# Substitutions in a minibinder against bis(5'-nucleosyl)-tetraphosphatase

The target was bis(5'-nucleosyl)-tetraphosphatase [asymmetrical] from a Planctomycetota bacterium.

Target sequence: MTPNAYAPATTSDVVAAGLILRRDTPKGFRWLLLRASKHGEWGFPKGHQDRGETPIQTALRECAEECGIALVAIEGKPLEATYRLPNGKTKSVIYFPAVTSQGEIEISDEHHDHAWLSARETINRLPHANLVLLFRAYLHSLGKG

Starting binder: MKAFKKLSDEELEKQAKKYEKRYQKTVKKVKEGKKSKEEAELQYEAYQFYLQLAKEKKKEKKQ

This is the structural model for those sequences.
């Protein structure tokens, strides 16, 4: 038994994983973004893989550590962003769609703000075009719903 | 990990059982050609994550 679902499509020097985390509200679906203290950019909860983890296990741990949400339901197929770093190394971030009923956030000191955003608000808040494209692909896979 | 510390071993076991059931349902859909084996494996890996947390929590409750 080899628990290694959804490993990066190519060999990568650095692997991180995160959640495209949503919750249902009376006004529709909302997605969680966190704002990093170090550089001020908004993004999905994510972090680097620890030794012995699969990517989903990394994503679950990092979500709990960064924002206090421990109970999520994983939905659908993950999406991958791959980057060439300035030092020539390759980085992959694997994002798992997920759902929670928890709305209360406990931000770690790595972040100083959070927001539960509509799809449009999320697109407008994300700082990088490749992450916007990834989120748009996720929305398409979610259906028109 | 503060979020997991707030959960009892019973709550963590309940979450693990939810993923075990999701795994079983997903395996059936793989056999029907509706989902991939990787989708089933994902549910199993999440099951293992919560099960291990529950086991660790039980150890913490022992005197």
């Amino acid at each position: 038994m080899t628990p290694n679902a959804y490993a990066p499509a190519t060999t990568s020097d650095v692997v991180a994983a995160g959640l495209i985390l949503r919750r249902d509200t009376p006004k529709g679906f909302r997605w969680l973004l966190l704002r990093a203290s170090k550089h001020g950019e908004w993004g999905f909860p994510k972090g680097h893989q620890d030794r012995g983890e699969t990517p989903i296990q990394t994503a679950l741990r990092e979500c709990a550590e960064e924002c206090g949400i421990a109970l999520v339901a994983i939905e659908g197929k993950p999406l991958e962003a791959t980057y060439r770093l300035p030092n020539g190394k390759t980085k992959s971030v694997i994002y798992f769609p997920a759902v929670t009923s928890q709305g209360e956030i406990e931000i770690s000191d790595e972040h100083h703000d959070h927001a539960w955003l509509s799809a449009r608000e999320t697109i407008n808040r994300l700082p990088h075009a490749n992450l916007v494209l990834l989120f748009r692909a996720y929305l398409h896979s979610l259906g028109k719903g | 990990m503060k979020a997991f510390k707030k959960l009892s071993d019973e709550e963590l076991e309940k979450q693990a059982k939810k993923y075990e059931k999701r795994y079983q349902k997903t395996v059936k859909k793989v056999k029907e050609g509706k989902k991939s084996k990787e989708e089933a494996e994902l549910q199993y890996e999440a099951y293992q994550f919560y099960l291990q947390l529950a086991k660790e929590k039980k150890k913490e409750k022992k005197q």

All structures and binding outcomes here were computed predictions, not measurements.

## Round 1: Y19F + Q43Y

Y19, in binder helix 1, lay against target I74 and hydrogen-bonded to the backbone of V72 and I74. Q43, in helix 2, grazed I74. The variant was predicted to bind better and became the incumbent. F19 gave up the hydrogen bonds, but both new rings rested on I74, suggesting that this hydrophobic strand residue favored nonpolar cover.

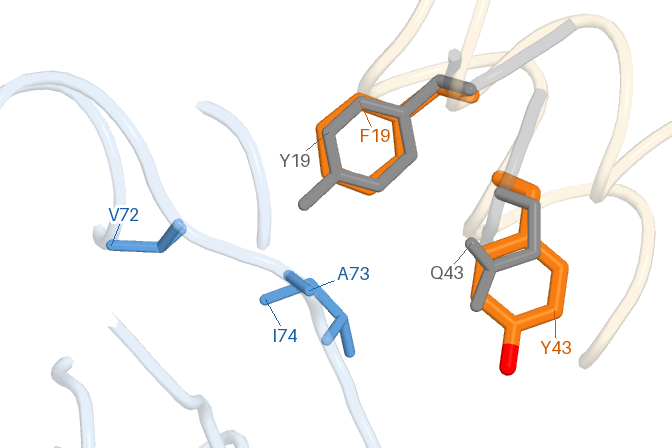
Y19F + Q43Y near target V72, A73 and I74, with old side chains gray, new ones orange and target residues blue. Dashes in these pictures mark polar contacts in a single prediction; only those that persist from model to model count as bonds in the text.

## Round 2: L42I + L53V

In helix 2, L42 contacted target Y6, I56 and F96, while L53 had no lasting partner. Engineered into the incumbent, the pair preserved predicted binding and was not adopted. I42 exchanged Y6 for P78, apparently an even trade within one hydrophobic patch.

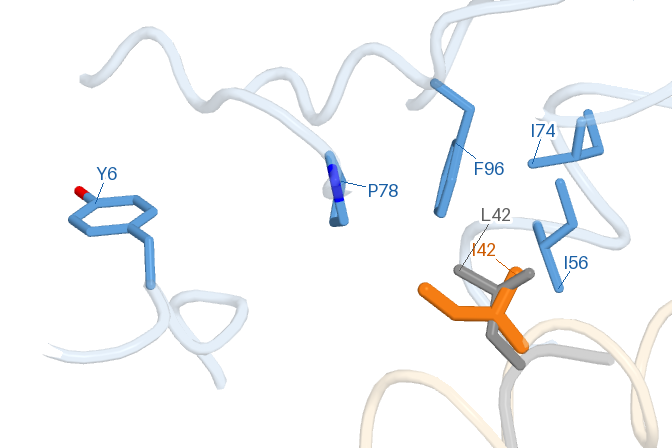
L42I with target Y6, I56, I74, P78 and F96.

## Round 3: R22W + F49H

R22 in helix 1 hydrogen-bonded to the target's I74 backbone, and F49 in helix 2 covered target Q57, L60 and R61. Relative to the incumbent, the predicted interaction was far weaker. W22 found no partner, and H49 lost R61. A smaller, more polar ring probably covered this helix poorly, although either substitution could have been responsible.

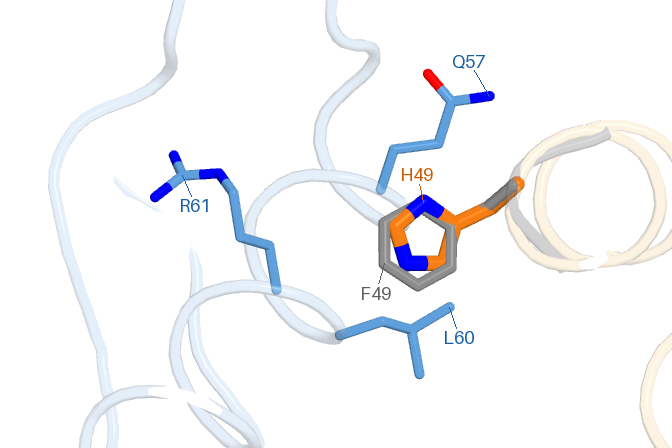
F49H with target Q57, L60 and R61.

## Round 4: L7Y + A46L

L7, in the binder's N-terminal loop, touched target L71, and A46 in helix 2 brushed I56 and L60. The variant was predicted to bind much worse. Yet Y7 contacted A70 and L71 and hydrogen-bonded to Q102 and the G68 and A70 backbone, while L46 reached I56 and I74. These gains did not explain the result; leucine may have crowded a space suited to alanine.

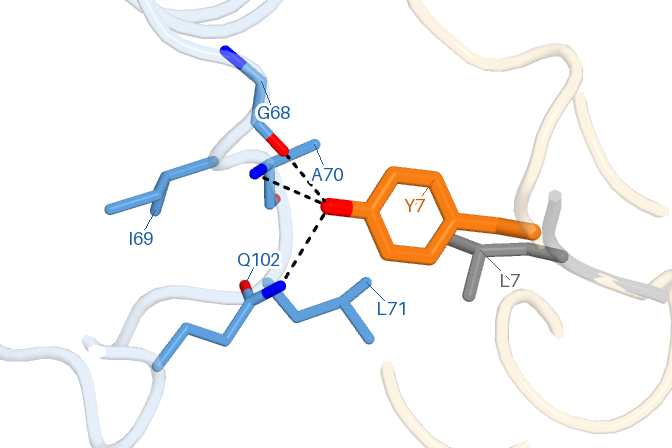
L7Y with target G68, I69, A70, L71 and Q102.

## Round 5: M1I + A3E + E39K

In the binder's loop, M1 touched target R61 and E65, and A3 touched A64 and G68. E39 in helix 2 leaned on and hydrogen-bonded to target Y6. Together, the substitutions greatly loosened predicted binding. I1 kept only a glancing contact, K39 switched to the G76 backbone, and E3 sat near target E106, where charge repulsion may have contributed.

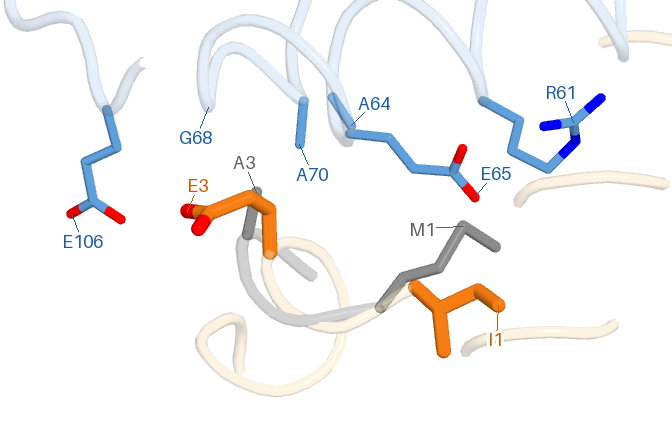
A3E + M1I with target R61, A64, E65, G68, A70 and E106.

## Round 6: F4H + E39K

Binder loop residue F4 rested on target A64 and A70, while E39 engaged Y6. The modelled interaction was weaker than the incumbent's. The binder shifted, H4 only skimmed the alanines, and K39 again bonded to the G76 backbone. Histidine plausibly suited that nonpolar surface less well, though its effect was not isolated.

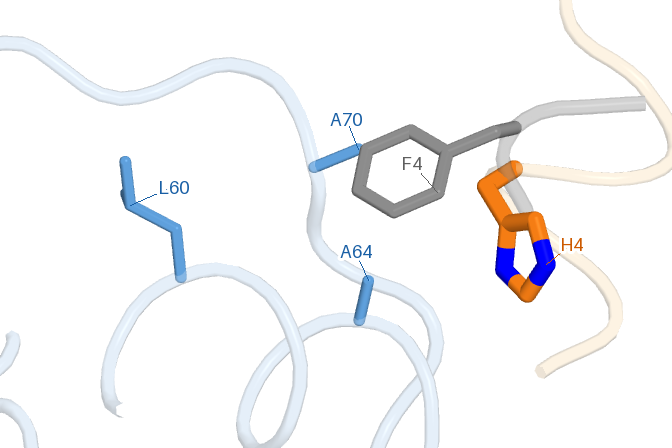
F4H with target L60, A64 and A70.

## Round 7: M1E + E39I

Binder M1 lay against target R61 and E65, and E39 against Y6. The variant was predicted to bind about as well, so the incumbent stayed. E1 approached the like-charged E65, and I39 contacted K77 instead of Y6. Neither original side chain appeared essential.

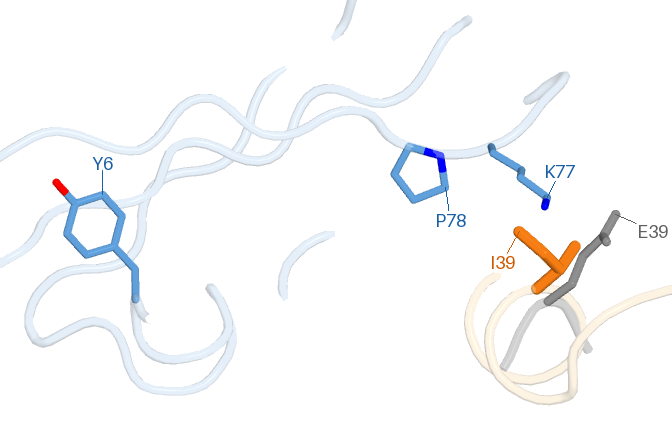
E39I with target Y6, K77 and P78.

## Round 8: L7Y + L42I + K62E

Binder L7 touched target L71, L42 touched Y6, I56 and F96, and K62 in helix 2 had no stable contact. The substitutions tightened predicted binding, and this variant became the incumbent.

Y7 rebuilt its round 4 contacts, laying its ring on A70 and L71 and hydrogen-bonding to G68, A70 and Q102. Binder K6 gained a bond to the G68 backbone, I42 reached P78, and E62 stayed unengaged. Since L42I had seemed neutral earlier, tyrosine was the likeliest contributor, though unproven. That also cast suspicion on A46L in round 4.

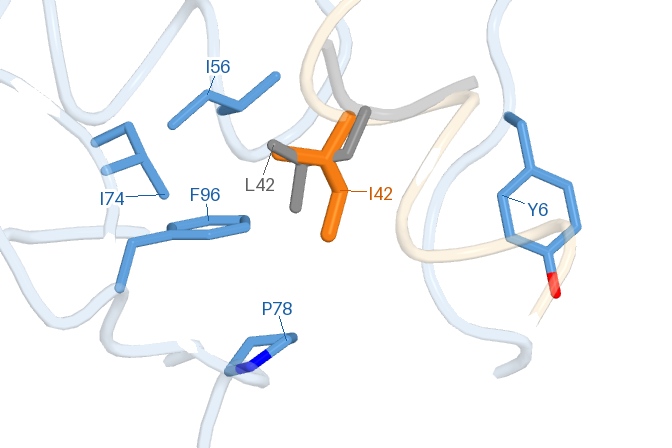
L42I with target Y6, I56, I74, P78 and F96.

## Round 9: Q15G + E38V + Y43D

Q15 in helix 1 touched target L71 and bonded to the V72 backbone. In helix 2, E38 contacted Y6, and Y43 both covered I74 and bonded to its backbone. Against the new incumbent, the predicted interaction was much weaker. V38 retained Y6, but G15 and D43 lost their contacts. Glycine may also have destabilized its helix, and aspartate was probably a poor neighbor for I74.

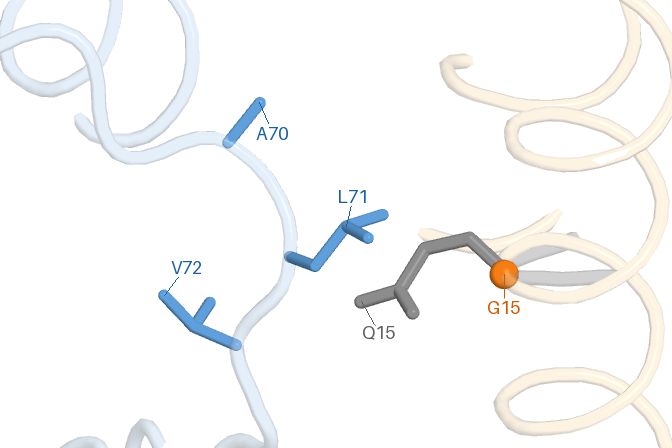
Q15G with target A70, L71 and V72.

## Round 10: F19I + Y44D + Q48L

Binder F19 rested on target I74. In helix 2, Y44 had no regular partner and Q48 grazed Q57. The variant was predicted to bind worse. D44 and L48 added no contacts, and I19 merely brushed V72, suggesting that the shorter side chain could not reach I74.

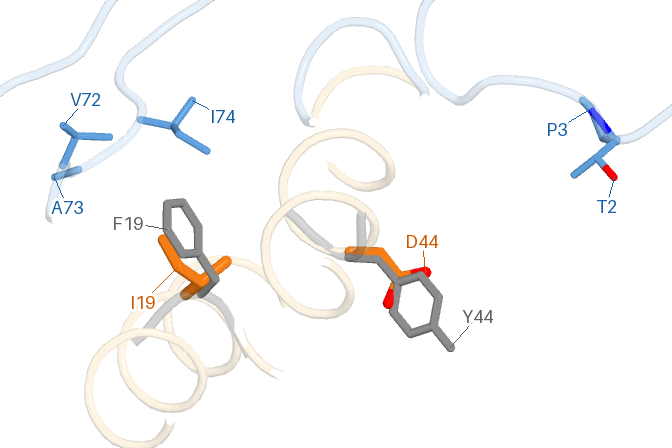
F19I + Y44D with target T2, P3, V72, A73 and I74.

## Round 11: Y7W + F19E + E41S

Binder Y7 bonded to target G68, A70 and Q102, F19 covered I74, and E41 in helix 2 was unengaged. In the incumbent, these substitutions sharply loosened predicted binding. W7 kept A70 and L71 but lost the hydrogen bonds, and E19 only skimmed the strand. Losing tyrosine's hydroxyl and phenylalanine's nonpolar surface probably outweighed a new bond from S41 to the target's N4 backbone.

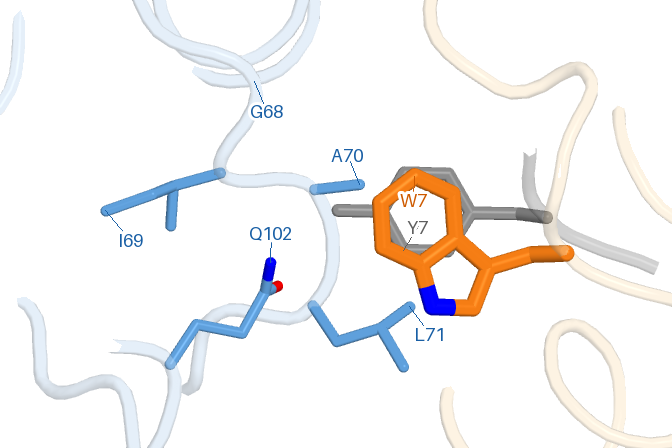
Y7W with target G68, I69, A70, L71 and Q102.

## Round 12: R22M + L53V

Binder R22 bonded to the target's I74 backbone, while L53 lacked a partner. The predicted interaction was neither stronger nor weaker, and the incumbent remained. Neither new residue engaged the target. The arginine's bond therefore seemed dispensable, pointing to F49H or tryptophan's bulk as the difficulty in round 3.

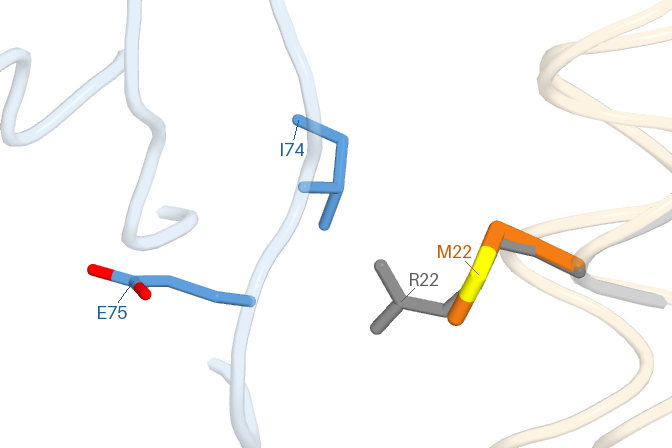
R22M with target I74 and E75.

## Round 13: F4L + E45Y + F49N

Binder F4 now touched target R61, A64 and A70. E45 in helix 2 contacted I56 and hydrogen-bonded to T54 and, through its backbone, Q57. F49 spanned Q57, L60 and R61. The variant was predicted to bind worse. L4 and N49 made only faint contacts, and Y45 touched T54 and Q57 without hydrogen bonds. Any of these losses could have mattered.

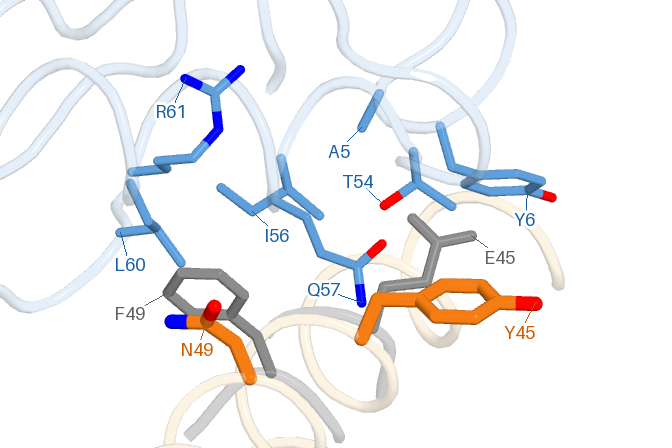
E45Y + F49N with target A5, Y6, T54, I56, Q57, L60 and R61.

## Round 14: E39K + F49G

Binder E39 now lay against target K77, with F49 on Q57, L60 and R61. The pair loosened predicted binding greatly. The binder could not be placed reliably, so no contacts could be read. Removing the ring, weakening helix 2 with glycine and putting lysine near K77 were all plausible causes.

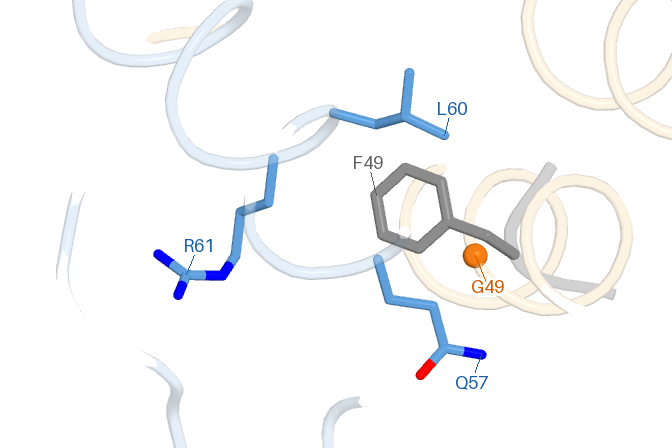
F49G with target Q57, L60 and R61.

## Round 15: Y43L + Y44F + Q48H

Binder Y43 engaged target I74, Y44 had no partner, and Q48 brushed Q57. The modelled interaction matched the incumbent's, which was retained. L43 and F44 made no lasting contact, and H48 still grazed Q57. Y43 thus appeared replaceable, perhaps because F19 still covered I74.

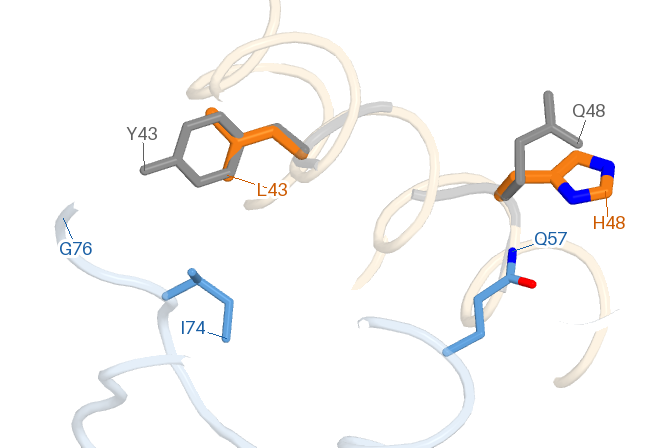
Y43L + Q48H with target Q57, I74 and G76.

## Round 16: F19W + E38R + Y43L

Binder F19 and Y43 contacted target I74, and E38 contacted Y6. The variant was predicted to bind worse. W19 spread across V72, A73 and I74, but R38 and L43 were unengaged, and binder Y7, Q15 and R22 each lost a hydrogen bond to the target backbone. The larger ring may have displaced its neighbors, although E38R could also have contributed.

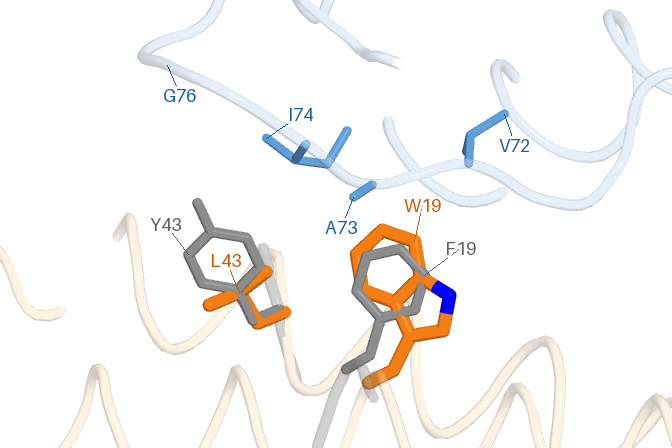
F19W + Y43L with target V72, A73, I74 and G76.

## Round 17: F19S + I42L + F49N

Binder F19 covered target I74, I42 touched I56, P78 and F96, and F49 spanned Q57, L60 and R61. The substitutions severely loosened predicted binding. S19 lost contact, N49 kept only L60, and L42 traded P78 for I74. Because leucine had been tolerated at 42, the two missing rings were the likelier cause.

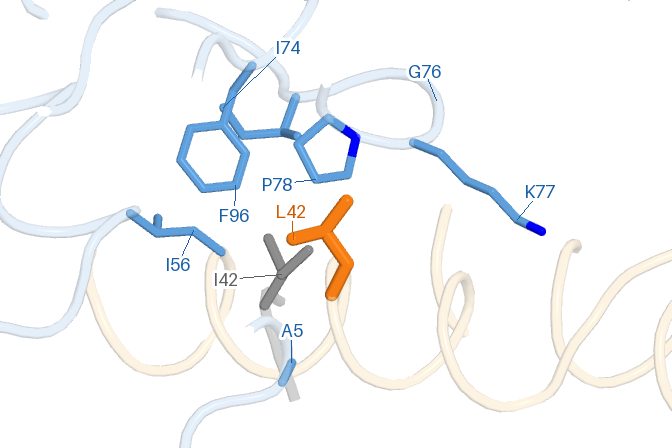
I42L with target A5, I56, I74, G76, K77, P78 and F96.

## Round 18: E39S + A46Q + F49I

Binder E39 touched target K77, A46 grazed I56 and L60, and F49 covered Q57, L60 and R61. The predicted interaction was far weaker than the incumbent's. S39 disengaged and I49 lost R61. Q46 lay against I74 and bonded to its backbone, while F19 moved from I74 to A73, again suggesting crowding by a larger residue at 46.

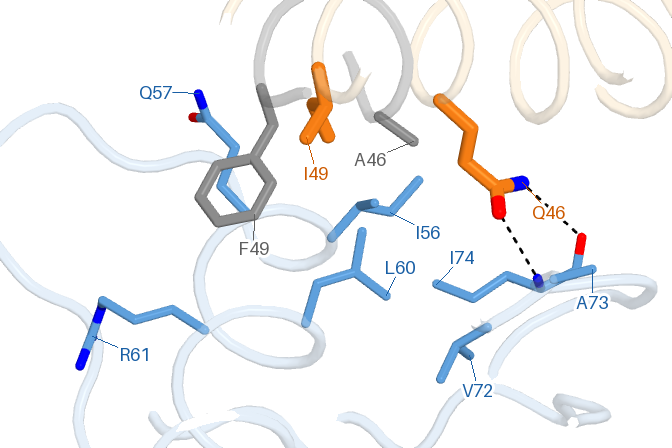
F49I + A46Q with target I56, Q57, L60, R61, V72, A73 and I74.

## The final design

The round 8 variant was best overall, carrying L7Y + Y19F + L42I + Q43Y + K62E. It was predicted to bind far better than the starting design, with a confidently modelled interface.

Final binder: MKAFKKYSDEELEKQAKKFEKRYQKTVKKVKEGKKSKEEAEIYYEAYQFYLQLAKEKKKEKEQ

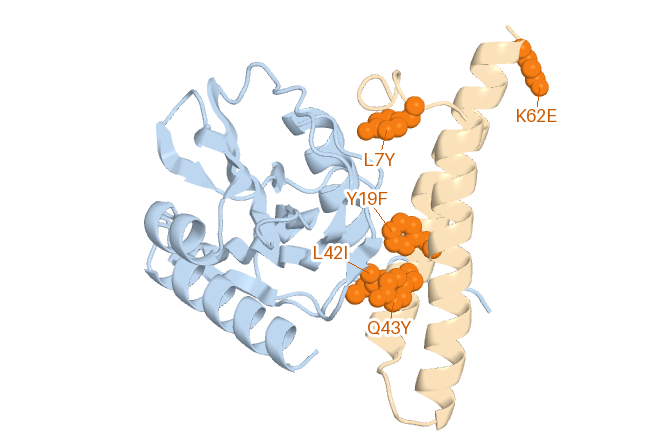
The final complex, with the target pale blue, the binder pale orange and side chains that differ from the start as orange spheres.

## What this target wants

The predictions favored phenylalanine at binder position 19 over target I74, at 49 across Q57, L60 and R61, and at 4 over A64 and A70. They favored tyrosine at 7, combining nonpolar contact with hydrogen bonds, and isoleucine or leucine at 42 against I56 and F96. Binder Q15 and E45 supplied hydrogen bonds worth keeping. Positions 1, 22, 43 and 53 tolerated some change.

Substitutions came in groups, so these preferences remained inferences. The predictions argued against replacing the three phenylalanines, enlarging A46, introducing helix glycines, or placing glutamate at 3, lysine at 39 or aspartate at 43. Added contacts alone did not guarantee better predicted binding; side chains also appeared to need room to fit.